A phenylalanine on one strand of the target, a bacterial DUF4143 domain-containing protein, lies at the centre of this binding site. The starting nanobody surrounds its ring with side chains from CDR1, CDR2, CDR3 and the framework, while CDR3 pairs with the same strand through backbone hydrogen bonds.

Target sequence: MGASWEGFATQQVVAAIEARADECHFWATHAGAELDLLVVRGNRRRGFEIERTESPKTTKSMHIALEDLELDSLDVVHAGQHTFPLSERIRAVAISDITSALDPLG

Starting nanobody: EVQLVESGGGVVQPGRSLRLSCAASGFTFSDQRMHWVRQAPGKGLEWIGNIKKSGSSFMNPSLKSLVTISRDDSTNTLYLQMNSLRAEDTAIYYCARAEMMGVGNVDRSRGFDSWGKGTLVTVSS

In silico complex, binder last:
Amino acid sequence: MGASWEGFATQQVVAAIEARADECHFWATHAGAELDLLVVRGNRRRGFEIERTESPKTTKSMHIALEDLELDSLDVVHAGQHTFPLSERIRAVAISDITSALDPLG
Amino acid sequence: EVQLVESGGGVVQPGRSLRLSCAASGFTFSDQRMHWVRQAPGKGLEWIGNIKKSGSSFMNPSLKSLVTISRDDSTNTLYLQMNSLRAEDTAIYYCARAEMMGVGNVDRSRGFDSWGKGTLVTVSS
Repeated sequence: MGASWEGFATQQVVAAIEARADECHFWATHAGAELDLLVVRGNRRRGFEIERTESPKTTKSMHIALEDLELDSLDVVHAGQHTFPLSERIRAVAISDITSALDPLG
Repeated sequence: EVQLVESGGGVVQPGRSLRLSCAASGFTFSDQRMHWVRQAPGKGLEWIGNIKKSGSSFMNPSLKSLVTISRDDSTNTLYLQMNSLRAEDTAIYYCARAEMMGVGNVDRSRGFDSWGKGTLVTVSS
């Protein structure tokens, strides 16, 4: 049942960053790279992956999205307990930490 | 040649259920995030939701309709299950493969994206 958890997590992210629907996008290439949520406000471009896992890790899609979408950052929202960096611009964010770890868009 | 063909539309009474299908060909369906979009008479395009290749679906949070999206990769078919239909659900329903799909800003004019011709659902007493 990944859809209901992932839908809930996505709505929590959108609420925490105070994004409007016209700022939210889904992205996927014909080659199969994808990003669950792209939020664009002005020149700010934030990416979010929503994964029901306790062991988040970086993926090829994340690196492709960072480059091709020119993301400022990418947060991987996950079902584990902790928020921690995965790489320079990719951070794992526990679903329980969404409101404390994510700031509204500026 | 990419083709998306919707079917299953028709005239139904309020409160009933309807299942729409989208038959896909010309690409590796199992690798693609697929969308449902609708257009009510006199209205703009409204994004209903999508389903990623893993099978997880995302729904428009502003949508009051009772819908679920599923896929069958063995038959290259996308589904939209609609329940408790209301007159407000009357629309042409499209499936789409799009590289970029906005939640509140659907753009059908992109030449790289593929859209079906649509299937009409009329909810009428």

All structures and binding changes described here are computed predictions, not experimental observations. Residues are numbered sequentially along each chain rather than by an antibody scheme. Each variant is compared with the working design, the best one up to that point.

## Variant 1: S56H

The binder's S56, in CDR2, hydrogen-bonds to E6 on a target helix. With histidine in its place, predicted binding is essentially unchanged. H56 keeps the hydrogen bond and also rests against E6, so there seems to be room for a ring but little reward for it. Serine stays.

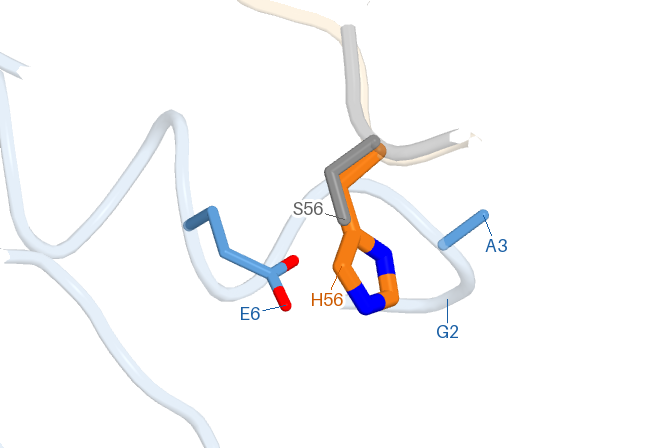
S56H beside the target's G2, A3 and E6, with the old side chain in gray, the new one in orange and target residues in blue. Dashes in these pictures mark polar contacts in a single prediction; the text follows the consensus of the predictions, so the two can differ.

## Variant 2: K53N

K53, also in CDR2, donates a hydrogen bond to the backbone of the target's G32. Substituting asparagine gives a far poorer predicted binder, which cannot be placed on the target with confidence. Asparagine can donate hydrogen bonds too, but it is shorter and neutral, so lysine's reach or charge may matter here.

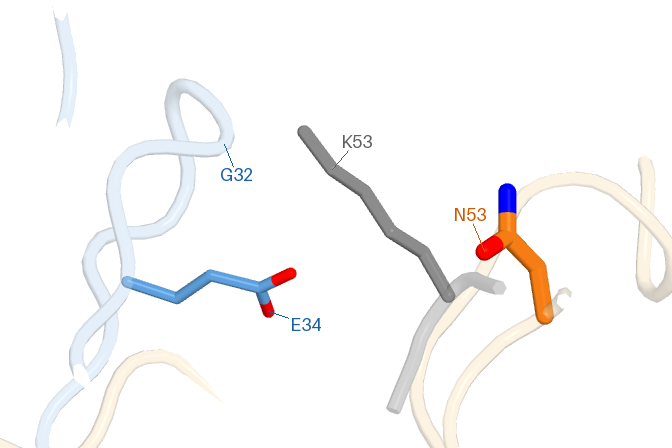
K53N near the target's G32 and E34.

## Variant 3: E99N

In CDR3, E99 pairs its backbone with that of the target's A28 and lies against T29 and H30. Asparagine here is predicted to be very harmful, and no reliable binding geometry emerges. A backbone bond needs no particular side chain in principle, so the glutamate probably contributes through its packing or by supporting the loop's shape.

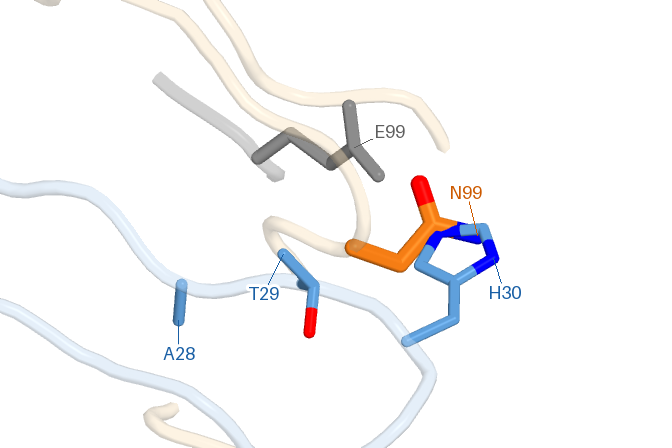
E99N laid onto the earlier design's pose, with the target's A28, T29 and H30.

## Variant 4: K53H

Histidine now replaces the CDR2 lysine that bonds to the target's G32 backbone. Predicted binding is sharply reduced, and the arrangement of the complex is uncertain. Histidine is shorter, stiffer and mostly uncharged, which may make it a poor substitute for a flexible cation near the target's acidic E34.

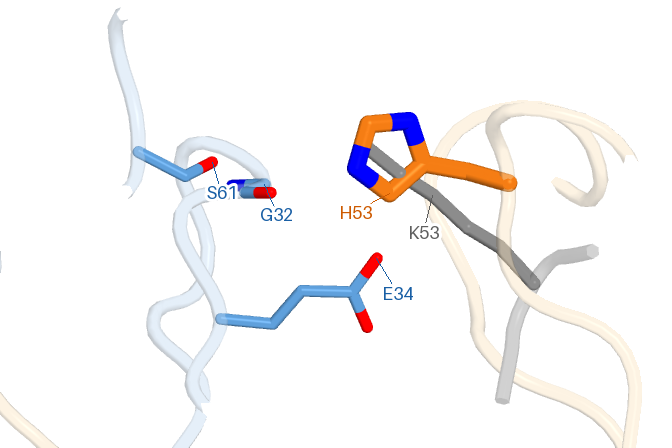
K53H with the target's G32, E34 and S61.

## Variant 5: Q32L

The binder's Q32, in CDR1, sits against the target's loop residue H30 and hydrogen-bonds to its backbone. Changing it to leucine reduces predicted binding. There is no trustworthy pose from which to read new contacts, but a branched, nonpolar side chain may fit badly beside the polar backbone of this loop.

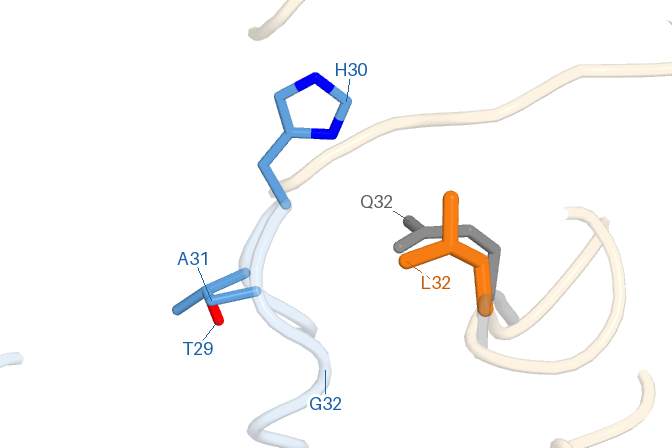
Q32L beside the target's T29, H30, A31 and G32.

## Variant 6: K53R

Arginine keeps the positive charge of K53, the binder's link to the backbone of target G32. The modelled interface deteriorates severely, leaving no dependable placement. Charge alone is therefore not enough. Taken with asparagine and histidine, this suggests that the position suits lysine's slender chain and compact charged tip.

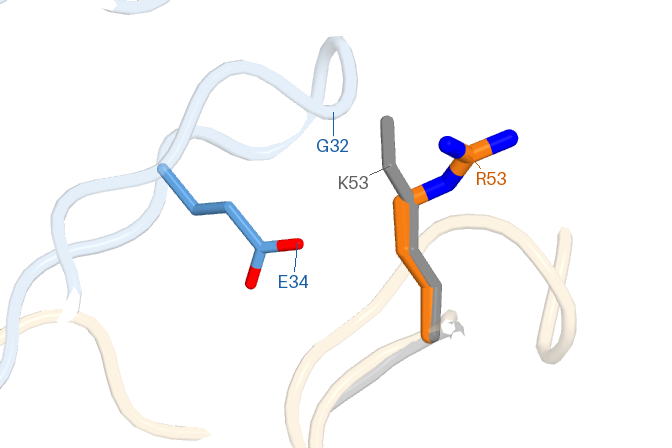
K53R superimposed on the earlier design's pose, near the target's G32 and E34.

## Variant 7: M101I

M101 of CDR3 makes a backbone-to-backbone hydrogen bond with the target's central phenylalanine, F26. The isoleucine variant is a poorer predicted binder, and its position on the target is unresolved. Isoleucine branches at the beta carbon, right beside the main chain, and may crowd its surroundings where unbranched methionine does not.

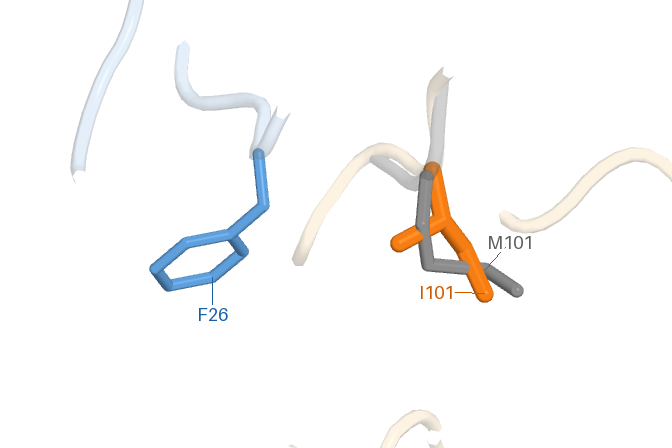
M101I next to the target's F26.

## Variant 8: G102S

The next CDR3 residue, G102, only grazes the target's C24 and H25. Serine improves predicted binding, and G102S enters the working design. S102 brushes the target's A21 and D22 as well, but such light contacts hardly explain the gain. One possibility is that replacing flexible glycine steadies the stretch of CDR3 that pairs with the target strand.

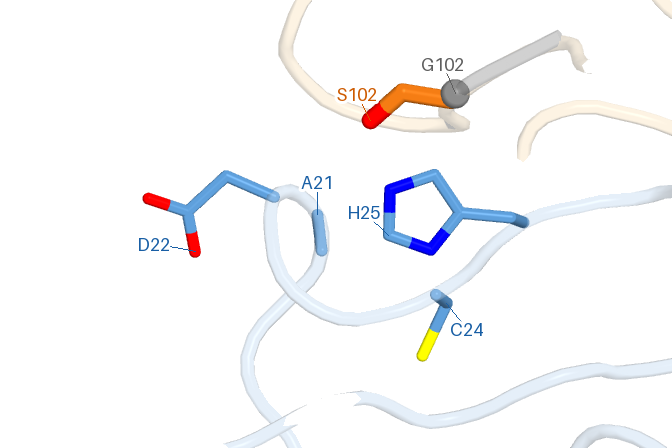
G102S with the target's A21, D22, C24 and H25.

## Variant 9: Q32Y

Tyrosine takes the place of Q32, the CDR1 residue that touches the target's H30 and bonds to its backbone. Predicted binding is greatly reduced, with no convincing docked arrangement. Since this large ring costs more than leucine does, limited space beside the target loop is a plausible cause.

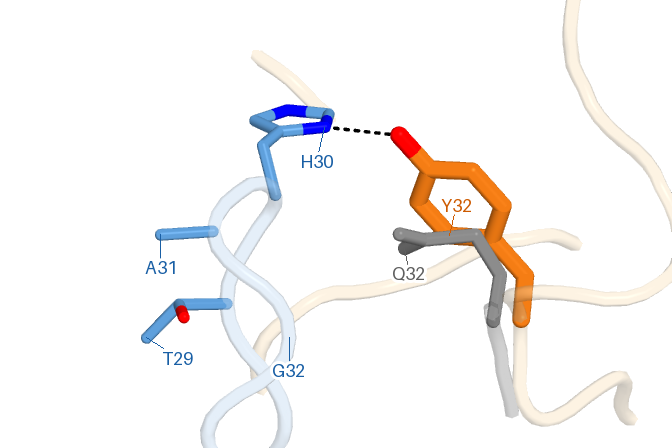
Q32Y alongside the target's T29, H30, A31 and G32.

## Variant 10: S57T

S57 in CDR2 has a backbone hydrogen bond with the target's S4. Threonine is predicted to be helpful and is carried forward. The bond to S4 persists, and the binder's framework residue P61 now packs against Q11 on a target helix. Threonine favors extended backbone conformations, so it may settle this segment in a way that brings P61 into contact.

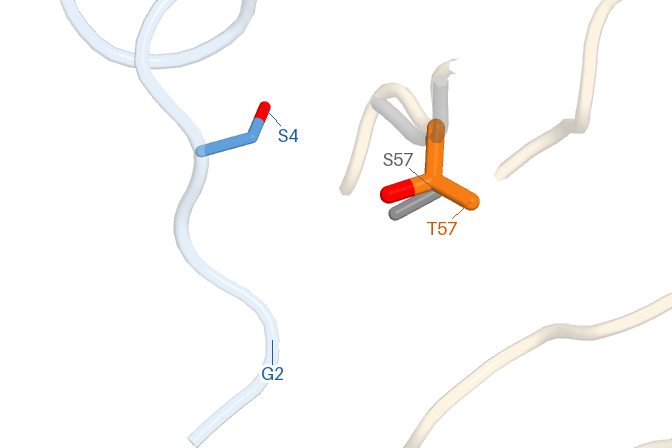
S57T near the target's G2 and S4.

## Variant 11: S56A

In the working design, the binder's S56 both hydrogen-bonds to the target's E6 and packs against it. Removing the hydroxyl to leave alanine yields a better predicted binder, so S56A is kept. A56 retains only the packing. Elsewhere, the binder's K52 stops packing against target D36, and its F112 loses a backbone hydrogen bond with target H30. The contacts do not explain the improvement, though an exposed hydrogen bond is often worth little because water can replace it.

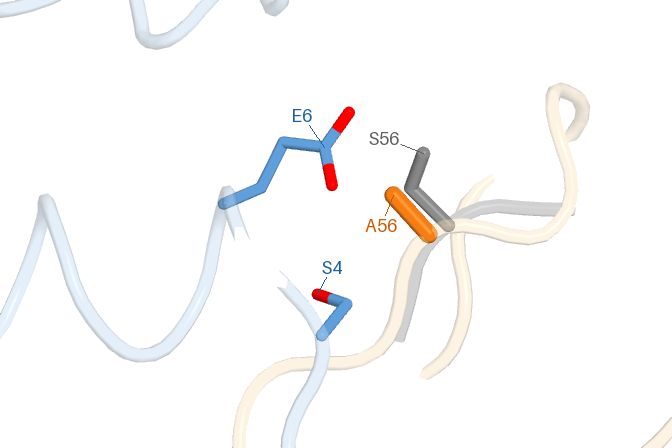
S56A beside the target's S4 and E6.

## Variant 12: M101V

Valine replaces the binder's M101, whose backbone pairs with the target's F26. This substitution is predicted to be harmful. The backbone bond survives, and the binder gains packing from Q32 and E99 onto target H30 and from K52 onto target E34, but its V103 loses contact with target A21. Valine and isoleucine are both beta-branched and shorter than methionine, and either feature might change how CDR3 sits.

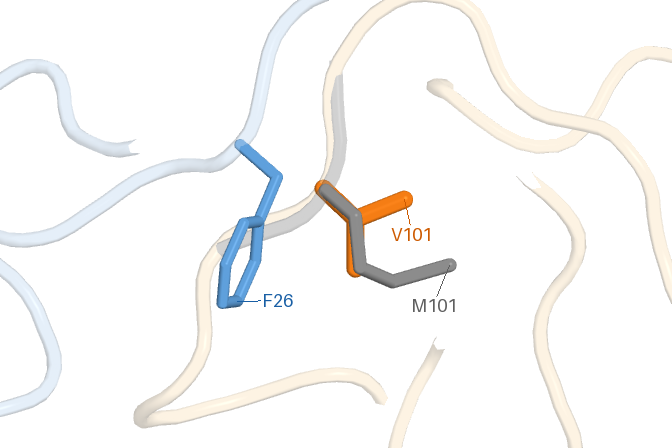
M101V with the target's F26.

## Variant 13: V103M

V103 of CDR3 nestles against the target's A21, C24 and F26 and pairs with the C24 backbone. With methionine, the modelled interface improves, and V103M joins the working design. M103 has the same partners and the same backbone bond. Its longer, flexible side chain probably fills this nonpolar patch more completely.

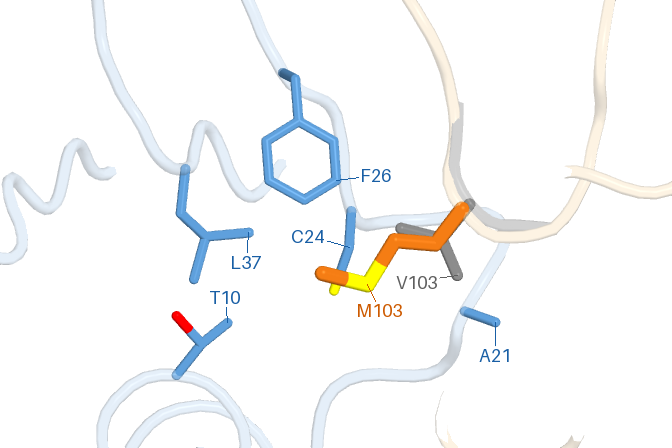
V103M among the target's T10, A21, C24, F26 and L37.

## Variant 14: Q32S

The binder's Q32, still packed and hydrogen-bonded at the target's H30, is shortened to serine. Predicted binding is about unchanged, and glutamine stays. S32 makes no lasting target contact, and the binder's K53 loses its bond to target G32. In possible compensation, the binder's E99 gains packing against target A28 and a hydrogen bond to the H30 backbone.

Glutamine's contacts thus look dispensable, suggesting that leucine and tyrosine suffer from their hydrophobic bulk. Likewise, the value of K53 probably goes beyond its one hydrogen bond.

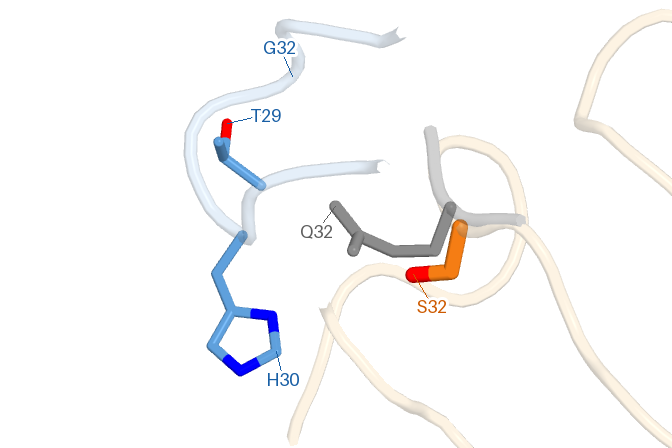
Q32S near the target's T29, H30 and G32.

## Variant 15: N105Y

N105 in CDR3 makes only glancing contact with the target's D22. Tyrosine is predicted to be harmless, but offers no clear advantage and is not adopted. Y105 finds no steady partner, although the binder's S102 gains a hydrogen bond to the backbone of target A21. The position appears too peripheral for a large ring to contribute.

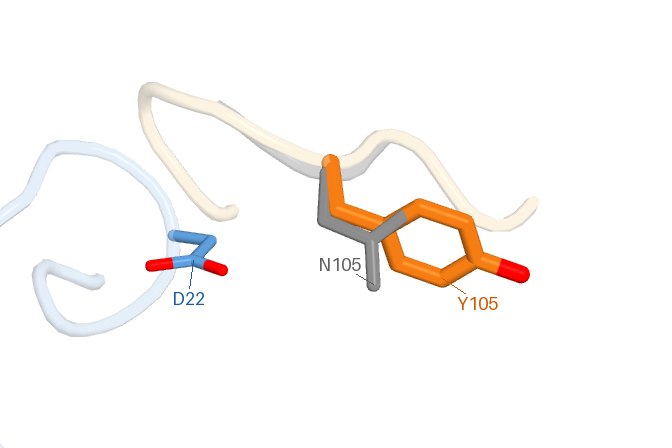
N105Y beside the target's D22.

## Variant 16: M100F

M100 of CDR3 lies against the target's H25, W27 and L38. Phenylalanine leaves predicted binding roughly unchanged, so methionine remains. F100 keeps W27 and L38 while trading H25 for the target's L69. This largely hydrophobic surface seems to accept either a flexible chain or an aromatic ring.

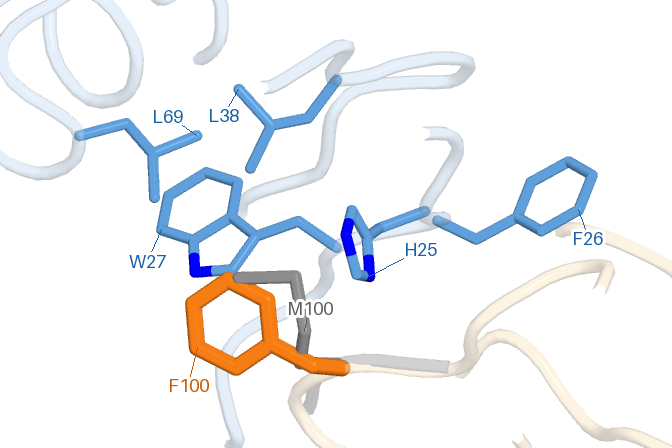
M100F with the target's H25, F26, W27, L38 and L69.

## The final design

The best design is S56A+S57T+G102S+V103M, a far better predicted binder than the starting nanobody, with a confidently modelled interface.

Final sequence: EVQLVESGGGVVQPGRSLRLSCAASGFTFSDQRMHWVRQAPGKGLEWIGNIKKSGATFMNPSLKSLVTISRDDSTNTLYLQMNSLRAEDTAIYYCARAEMMSMGNVDRSRGFDSWGKGTLVTVSS

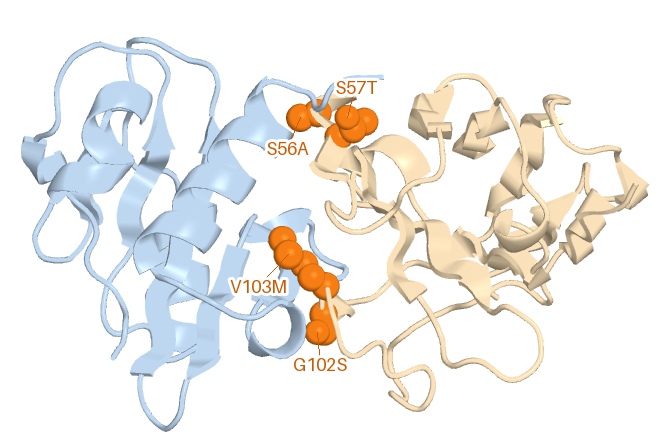
The whole final complex, with the target in pale blue, the binder in pale orange and the side chains that differ from the start as orange spheres.

## What this target wants

The predictions favor a CDR3 that runs along the target strand, with binder residues 99, 101, 103 and 104 making backbone bonds to the target's A28, F26, C24 and A21 respectively. Side chains matter even in this backbone pairing: glutamate is preferred to asparagine at 99, and methionine to beta-branched isoleucine or valine at 101. Nonpolar contacts come from methionine or phenylalanine at 100 and methionine at 103. Serine is favored over glycine at 102, where it bonds to the target's C24 backbone in the final complex.

Around the target's F26, the modelled binder packs R33, W47, N50 and F58. Its R33 forms salt bridges with the target's E34 and D36, and its K52 with D36 and E49, while its R97 holds the target's H30. These binder positions are not varied, so their importance is inferred from contacts alone.

Elsewhere in CDR2, the predictions favor lysine at 53, alanine at 56 and threonine at 57. In CDR1, position 32 suits polar glutamine or serine, whereas leucine and especially tyrosine reduce predicted binding. The predictions also argue strongly against exchanging K53 for asparagine, histidine or even the similarly charged arginine.